The target is 5-hydroxyisourate hydrolase.

Target sequence: MNTLSSHVLDTTAGAPASGIAITLTSPNGKRYEGETDEDGRCKTWGVERLAAGTYSLRFHCEEYLLFHHGKSFYPFVDIHFILEEDGGHYHVPLLISPFGFSSYRGS

Starting nanobody, numbered sequentially along the chain: DVQLVESGGGLVQPGGSLRLSCAASESISSFNRIAWYRQGPGEQRELVAVIYKSGKTHYADSVKGRFTISRDNAKNMVYLLMSNLRPEDTAVYYCNRNRFGPWGQGTQVTVSS

Computed backbone of the complex, before any changes:
Amino acid sequence: MNTLSSHVLDTTAGAPASGIAITLTSPNGKRYEGETDEDGRCKTWGVERLAAGTYSLRFHCEEYLLFHHGKSFYPFVDIHFILEEDGGHYHVPLLISPFGFSSYRGS
Amino acid sequence: DVQLVESGGGLVQPGGSLRLSCAASESISSFNRIAWYRQGPGEQRELVAVIYKSGKTHYADSVKGRFTISRDNAKNMVYLLMSNLRPEDTAVYYCNRNRFGPWGQGTQVTVSS
């Protein structure tokens, strides 16, 4: 069984990015919704466990970037990743700014 | 889905005050954030004020110092106290957790002499 978490950091502010809606899309196209908390973290998707396959997270960051920084190059950011059979816990964070982002697999 | 119902709008003179209310259909104590948005004539809906679960607040530059967002978790209510109103504040005001809806009917605020 696999579990998934994310964390959004605002690299322009040097702080967590709270209130960002995130859409998790499963391999069969089913979508689940999460949101970053006050610490910028999202651990709950409305689904208990995740099968192996290709997933994506869509970070709906435009509103956040416009509200906090007055500009955004991105309407959203999509990150695609692969979950293995019995891979355990996956952490897929996003570092964002108005004109740049990075993502990686965390521990 | 949570149902959020706005009320308290009306006609007010420039410099006046209004308090908007947002009533939730379920407990708001677990909501990460709740926000007020507004949509003026011919404009896109814009974020005006945000209150987080901790009570921390953030405001659009155009309303800083004039508007105050607050929440009352015991009553499942969120408020927007608007002071020193200007004609530019004329809009339909909405409360929501984020910009994706669902949206309520909103409450009209008109600032006119």

All structures and outcomes here come from computational prediction, and none has been tested experimentally.

## Candidate 1: Y52P

Problem. The starting nanobody is the first working design. Its Tyr52, in CDR2, rests against the target's loop residues Ser18 and Glu38. What does Y52P do to the predicted strength of the complex?

Solution. It weakens it greatly, and the model finds no reliable binding arrangement. Proline removes the broad aromatic face and restricts the backbone, either of which could unsettle CDR2. Tyr52 stays.

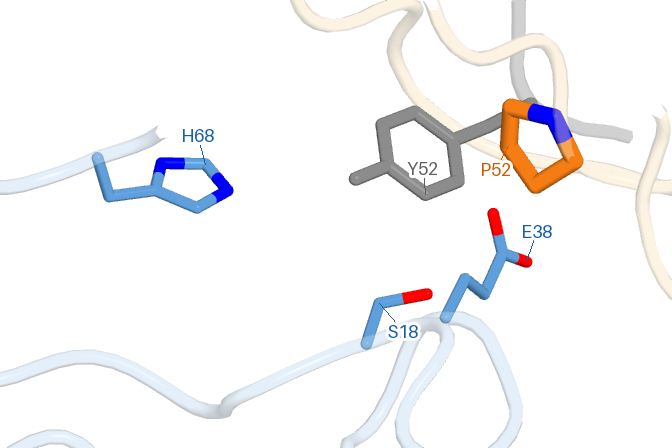
Y52P near the target's Ser18, Glu38 and His68, with the old side chain gray, the new one orange and target residues blue. Only one of the repeated predictions is pictured each time, with dashes for its possible hydrogen bonds; a bond that most other predictions lack is treated as absent in the text.

## Candidate 2: R33K

Problem. Arg33, in CDR1, hydrogen-bonds to the backbone of the target's Gly19 and forms a salt bridge with its Glu63. Is predicted binding preserved in the R33K variant?

Solution. Yes, essentially. Lys33 lies against the target's Gly19 and Glu35 and pairs its charge with Glu35, while the binder's Asn32 loses contact with the target's Asp37. One salt bridge seems to stand in for another. With no clear gain, the working design keeps Arg33.

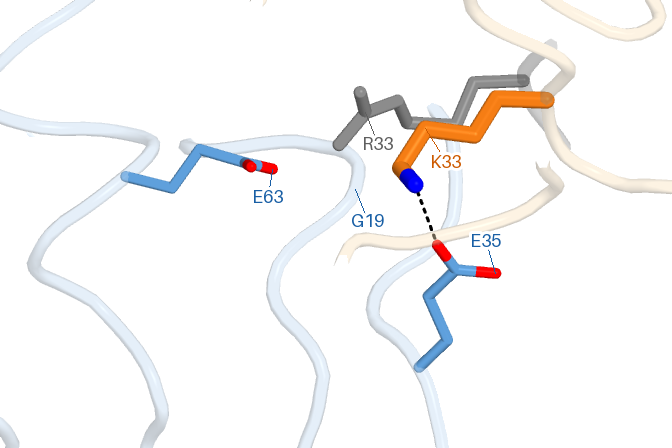
R33K with the target's Gly19, Glu35 and Glu63.

## Candidate 3: R33L and F100D

Problem. Arg33 links the target's Gly19 and Glu63, and Phe100 in CDR3 covers the target's Ala21 and His60. Could R33L with F100D cost the binder some of its predicted grip?

Solution. Yes, the grip loosens sharply, and no dependable pose emerges. Leucine cannot form a salt bridge, and aspartate puts a charge where a nonpolar ring sat. Either could be responsible, and neither is kept.

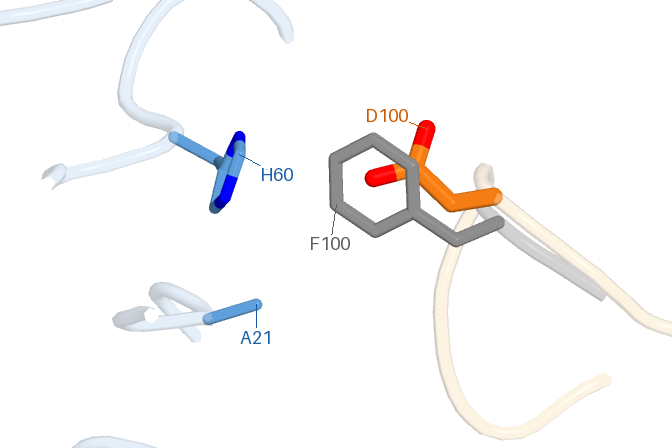
F100D, laid onto the earlier design's pose, with the target's Ala21 and His60.

## Candidate 4: R33Y and Y52F

Problem. Arg33 pairs with the target's Glu63, and Tyr52 leans on the target's Ser18 and Glu38. What do R33Y and Y52F do to the predicted strength of the complex?

Solution. They weaken it severely, leaving the binder's placement uncertain. Losing a positive charge beside acidic target residues is a larger chemical change than losing a hydroxyl, so R33Y is the likelier cause, though this pair cannot prove it. Both are dropped.

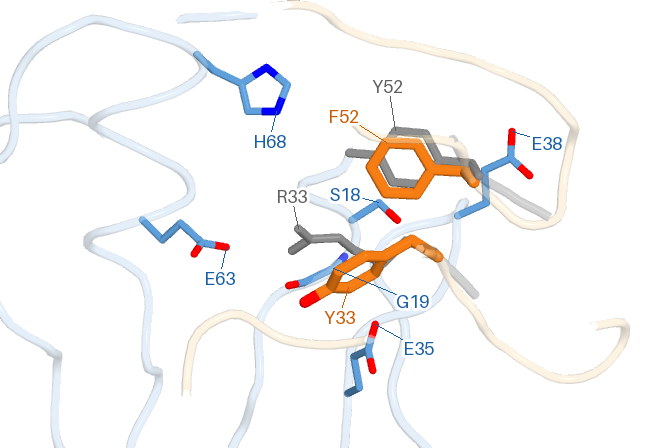
R33Y and Y52F, laid onto the earlier design's pose, with the target's Ser18, Gly19, Glu35, Glu38, Glu63 and His68.

## Candidate 5: N32H

Problem. Asn32, in CDR1, meets a target strand, hydrogen-bonding to Glu35 and the Thr36 backbone and touching Asp37. Is predicted binding preserved in the N32H variant?

Solution. No, it is reduced, and the model cannot place the binder with confidence. A rigid imidazole ring may fit poorly this close to the strand. Asn32 stays.

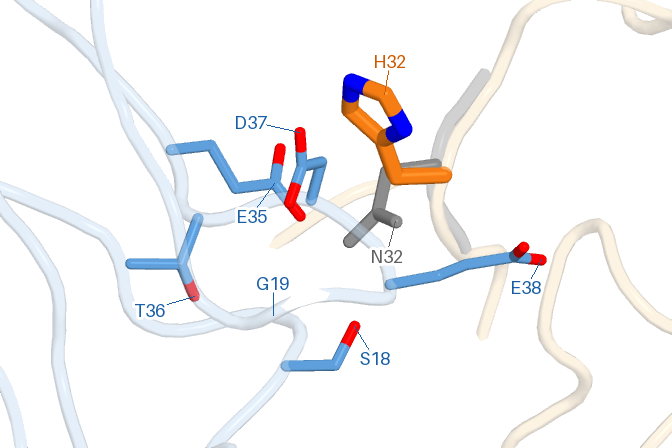
N32H with the target's Ser18, Gly19, Glu35, Thr36, Asp37 and Glu38.

## Candidate 6: Y52R

Problem. The ring of Tyr52 sits against the target's Ser18 and Glu38. Could Y52R loosen the binder's predicted grip?

Solution. Yes, by a wide margin, with no trustworthy pose. Although arginine could in principle pair with Glu38, this spot appears to prefer a flat ring to a flexible, charged chain. The substitution is discarded.

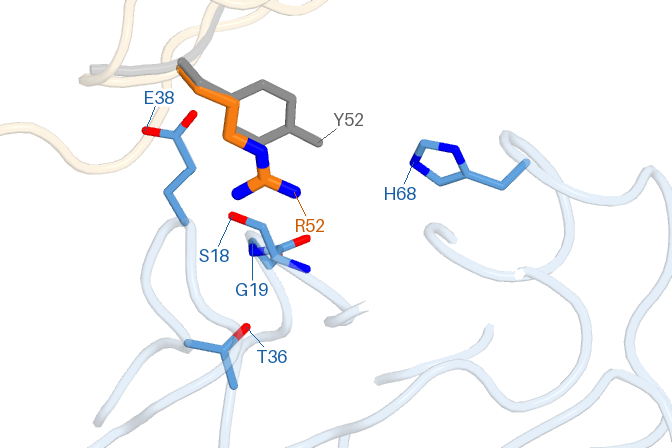
Y52R, laid onto the earlier design's pose, with the target's Ser18, Gly19, Thr36, Glu38 and His68.

## Candidate 7: Y52K and H58S

Problem. In CDR2, Tyr52 touches the target's Ser18 and Glu38, while His58 meets the target's helical Phe67 and His68. What do Y52K and H58S do to the predicted strength of the complex?

Solution. They weaken it, and the docking becomes uncertain. Removing both rings plausibly costs packing on two patches, although the share of each is unknown. The working design is unchanged.

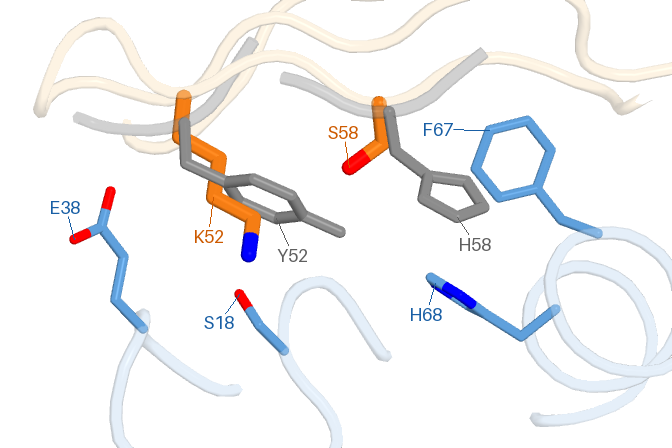
Y52K and H58S with the target's Ser18, Glu38, Phe67 and His68.

## Candidate 8: R33E and F100Y

Problem. Arg33 forms a salt bridge with the target's Glu63, and Phe100 lies over the target's Ala21 and His60. Is predicted binding preserved with R33E and F100Y?

Solution. No, it is greatly reduced, and no convincing complex forms in the model. Glu33 in the binder would face the target's Glu35 and Glu63, so repulsion is a reasonable guess, but the added hydroxyl at position 100 may also hurt. Neither is retained.

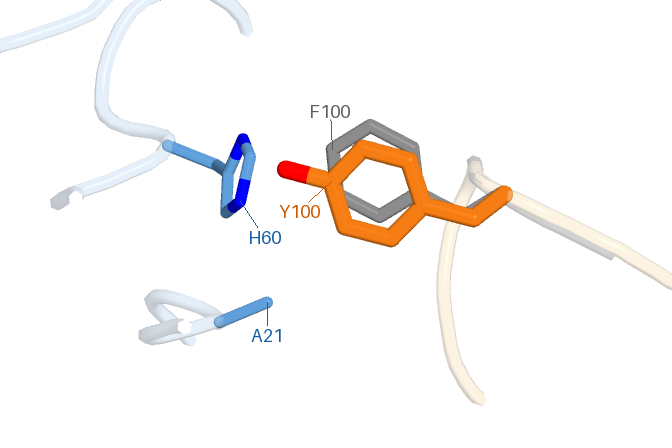
F100Y, laid onto the earlier design's pose, with the target's Ala21 and His60.

## Candidate 9: V50A and Y52H

Problem. Val50, in CDR2, contacts the target's Phe67, and Tyr52 contacts the target's Ser18 and Glu38. Could V50A with Y52H cost the binder some of its predicted grip?

Solution. Yes, a great deal, and the pose is unresolved. Both side chains shrink and histidine is more polar, so the pair probably gives up nonpolar packing. Both are set aside.

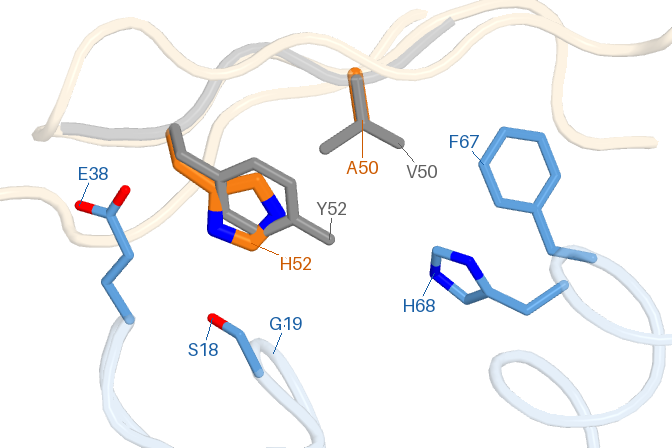
V50A and Y52H, laid onto the earlier design's pose, with the target's Ser18, Gly19, Glu38, Phe67 and His68.

## Candidate 10: N32I and Y52W

Problem. Asn32 hydrogen-bonds to the target's Glu35 and Thr36, and Tyr52 rests on the target's Ser18 and Glu38. What do N32I and Y52W do to the predicted strength of the complex?

Solution. They weaken it, and the model settles on no firm arrangement. Tryptophan may be too bulky for its site, but isoleucine's effect cannot be read separately here. The pair is not adopted.

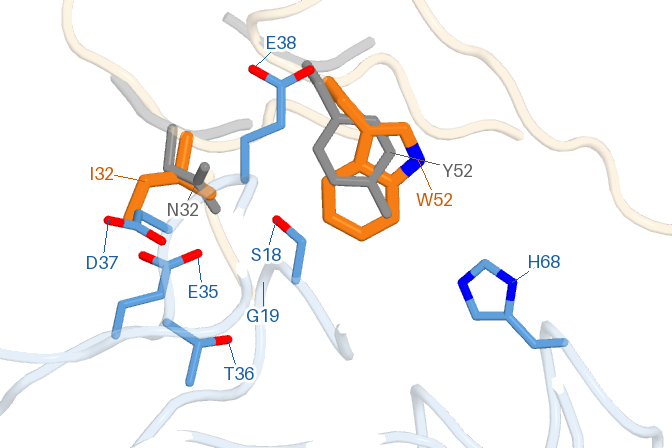
N32I and Y52W with the target's Ser18, Gly19, Glu35, Thr36, Asp37, Glu38 and His68.

## Candidate 11: R33N

Problem. Arg33 reaches both the Gly19 backbone and the Glu63 side chain of the target. Is predicted binding preserved in the R33N variant?

Solution. No, it falls steeply, with no reliable pose. Asparagine can form hydrogen bonds but is short and neutral. Since lysine is tolerated, the position seems to need reach and positive charge. Arg33 stays.

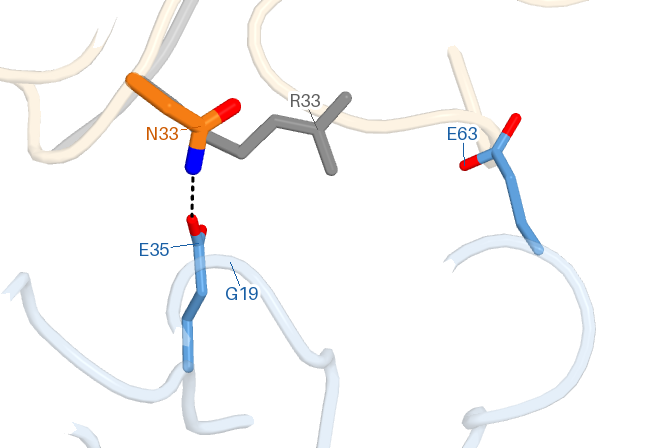
R33N with the target's Gly19, Glu35 and Glu63.

## Candidate 12: R99I

Problem. Arg99, in CDR3, lies against the target's Glu63 without forming a salt bridge. Could R99I cost the binder some of its predicted grip?

Solution. No, the modelled grip tightens greatly. Ile99 settles onto the target's Ala21 and His60, and the neighbouring Phe100 gains contact with the target's Glu33. A compact hydrophobic side chain probably covers this patch without the cost of burying a charge. R99I enters the working design.

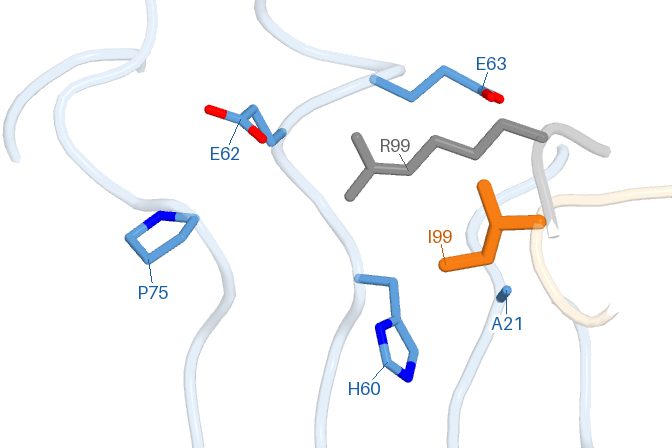
R99I with the target's Ala21, His60, Glu62, Glu63 and Pro75.

## Candidate 13: S54K and I99N

Problem. Ser54, in CDR2, hydrogen-bonds to the target's Glu38, and Ile99 covers the target's Ala21 and His60. What do S54K and I99N do to the predicted strength of the complex?

Solution. They weaken it greatly. Lys54 touches Glu38 and bonds to it through the backbone, but forms no salt bridge. Asn99 leaves its patch for the target's Glu63. The binder's Arg33 gains contact with the target's Glu35, while Val50 comes away from the target's Phe67. Losing the hydrophobic cover at position 99 is a likely cause, though S54K may contribute. Both are dropped.

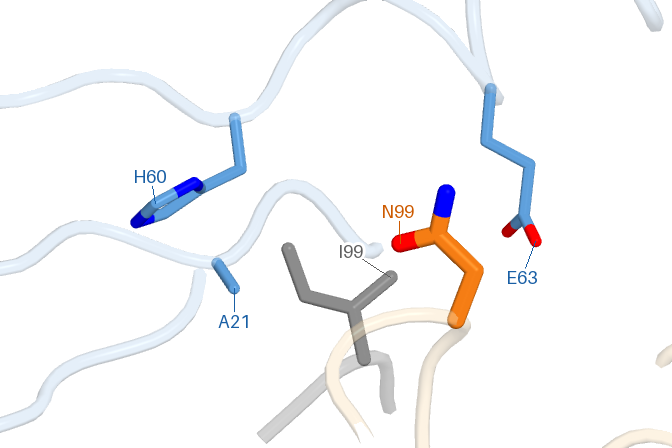
I99N with the target's Ala21, His60 and Glu63.

## Candidate 14: V50R and N98Y

Problem. Val50 sits against the target's Phe67, while Asn98 in CDR3 only grazes the target's Ala21 and Glu35. Is predicted binding preserved with V50R and N98Y?

Solution. No, it is much reduced, and the binder's position is uncertain. Both replacements are larger and may crowd the interface, and arginine brings charge to a nonpolar contact. Neither is carried forward.

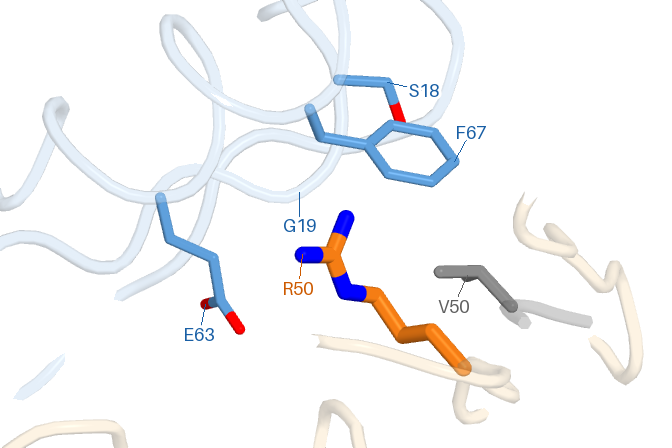
V50R with the target's Ser18, Gly19, Glu63 and Phe67.

## Candidate 15: H58E

Problem. His58 rests on Phe67 and His68 of the target's helix. Could H58E loosen the binder's predicted grip?

Solution. No, the computed grip tightens. Glu58 still touches Phe67 but no longer packs against His68, so the contacts do not explain the gain. A carboxylate may simply suit the surroundings of that histidine. H58E joins R99I in the working design.

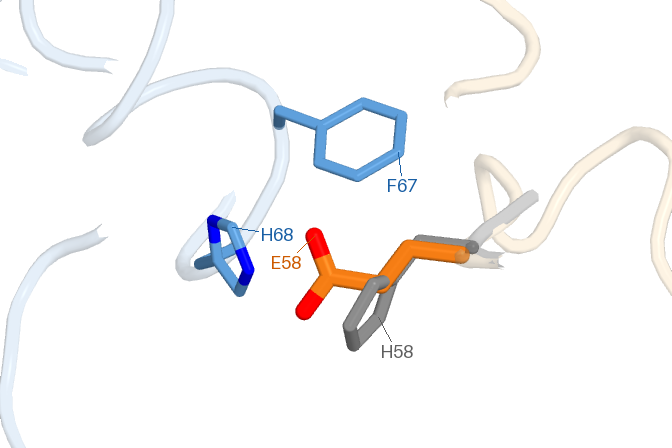
H58E with the target's Phe67 and His68.

## Candidate 16: R97P and F100Y

Problem. In CDR3, Arg97 just brushes the target's Glu35, and Phe100 lies on the target's Ala21, Glu33 and His60. What do R97P and F100Y do to the predicted strength of the complex?

Solution. They weaken it severely. Pro97 still brushes Glu35, while Tyr100 keeps the ring's contacts and adds hydrogen bonds to the target's Thr23, Glu33 and Ile22 backbone. These contacts do not account for the loss. Proline may distort the base of CDR3, or the hydroxyl may be costly to bury. Both are discarded.

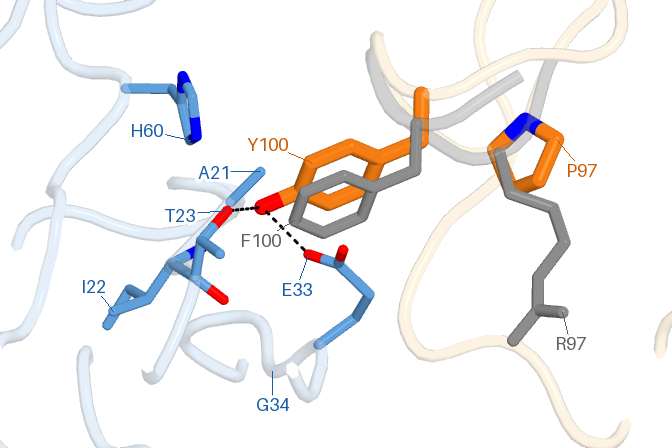
R97P and F100Y with the target's Ala21, Ile22, Thr23, Glu33, Gly34 and His60.

## Candidate 17: R33K and Y52F

Problem. Arg33 now touches the target's Gly19 and pairs with its Glu63, and Tyr52 rests on the target's Ser18 and Glu38. Is predicted binding preserved with R33K and Y52F?

Solution. It is preserved and improved. Lys33 stays against Gly19 and moves the salt bridge to the target's Glu35, while Phe52 keeps both of tyrosine's contacts. The binder's Ser54 gains a backbone hydrogen bond to Glu38, and Glu58 gains a hydrogen bond to the target's His68.

Retaining the charge and the ring may let CDR2 seat more closely. R33K alone was neutral in an earlier background, so the credit cannot be assigned. Both enter the working design.

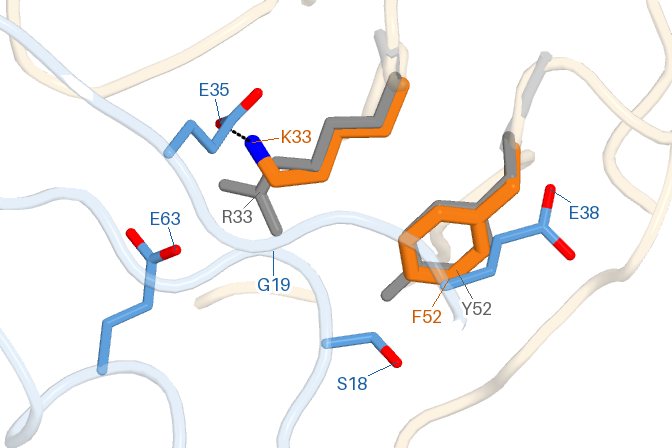
R33K and Y52F with the target's Ser18, Gly19, Glu35, Glu38 and Glu63.

## Candidate 18: K33R and F100L

Problem. Lys33 touches the target's Gly19 and pairs with its Glu35, and Phe100 spans the target's Ala21, Glu33 and His60. Could K33R with F100L cost the binder some of its predicted grip?

Solution. Yes, the grip loosens. Arg33 bonds to the Gly19 backbone and bridges both Glu35 and Glu63 of the target, while the binder's Asn98 and Ile99 gain contacts with Ala21 and Glu63, respectively. However, Leu100 no longer reaches the target's Glu33, and the binder's Asn32 loses its hold on the target's Glu35 and Thr36. Those losses may outweigh the extra salt bridge. Lys33 and Phe100 stay.

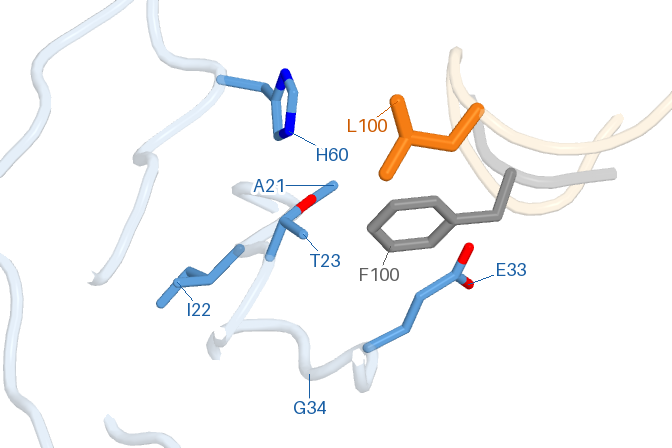
F100L with the target's Ala21, Ile22, Thr23, Glu33, Gly34 and His60.

## Candidate 19: N32I and G101A

Problem. Asn32 touches the target's Glu35 and hydrogen-bonds to it and to the Thr36 backbone. Gly101, in CDR3, has no lasting target contact. What do N32I and G101A do to the predicted strength of the complex?

Solution. They strengthen it. Ile32 lies along the target's Glu35, Thr36 and Asp37, and the binder's Asn98 now hydrogen-bonds to Glu35. Close packing may compensate for asparagine's lost bonds, and Ala101, still without steady contact, may stiffen CDR3. Their effects are not separated, and both are kept.

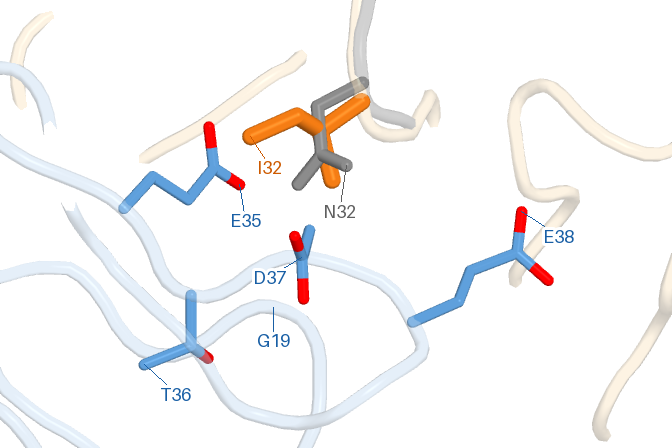
N32I with the target's Gly19, Glu35, Thr36, Asp37 and Glu38.

## What the predictions favor

The best design carries N32I, R33K, Y52F, H58E, R99I and G101A. It has a confidently modelled interface and is predicted to bind far better than the starting nanobody.

Final sequence: DVQLVESGGGLVQPGGSLRLSCAASESISSFIKIAWYRQGPGEQRELVAVIFKSGKTEYADSVKGRFTISRDNAKNMVYLLMSNLRPEDTAVYYCNRNIFAPWGQGTQVTVSS

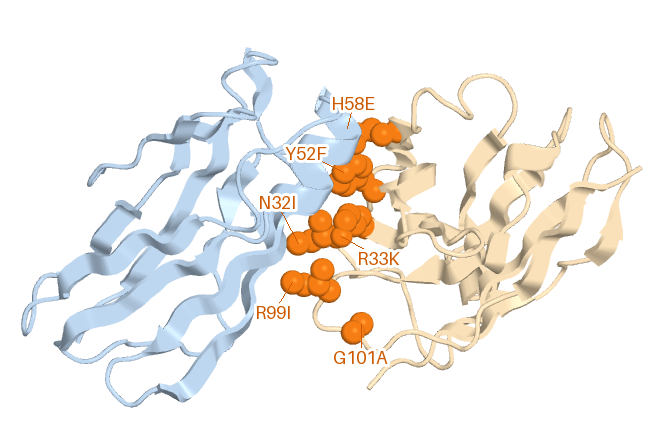
The whole final complex, with the target pale blue, the binder pale orange and the side chains that differ from the start as orange spheres.

The predictions favor hydrophobic side chains in CDR3 over the target's Ala21. Ile99, the largest single gain, covers Ala21 and His60, while Phe100 spans the target's Ala21, Ile22 and Glu33. Along the target's acidic strand, they favor a long, positive residue at binder position 33, with lysine pairing with Glu35, flanked by packing from Ile32 and supported by a hydrogen bond from Asn98.

At the target's Ser18 and Glu38, the preferred arrangement is phenylalanine or tyrosine at binder position 52, with Ser54 supplying hydrogen bonds. On the target's helix, Phe67 is covered by the binder's Leu47, Val50, Glu58 and Ala60, and His68 bonds to Glu58. The binder's framework Tyr37, never varied, hydrogen-bonds to the target's Glu63.

The predictions argue against removing the positive charge at binder position 33, proline or arginine at 52, histidine at 32 and polar side chains at 99. Changes at 50, 54, 97, 98 and 100 fare poorly only in pairs, so those warnings are less certain. Extra hydrogen bonds or salt bridges do not by themselves ensure stronger predicted binding.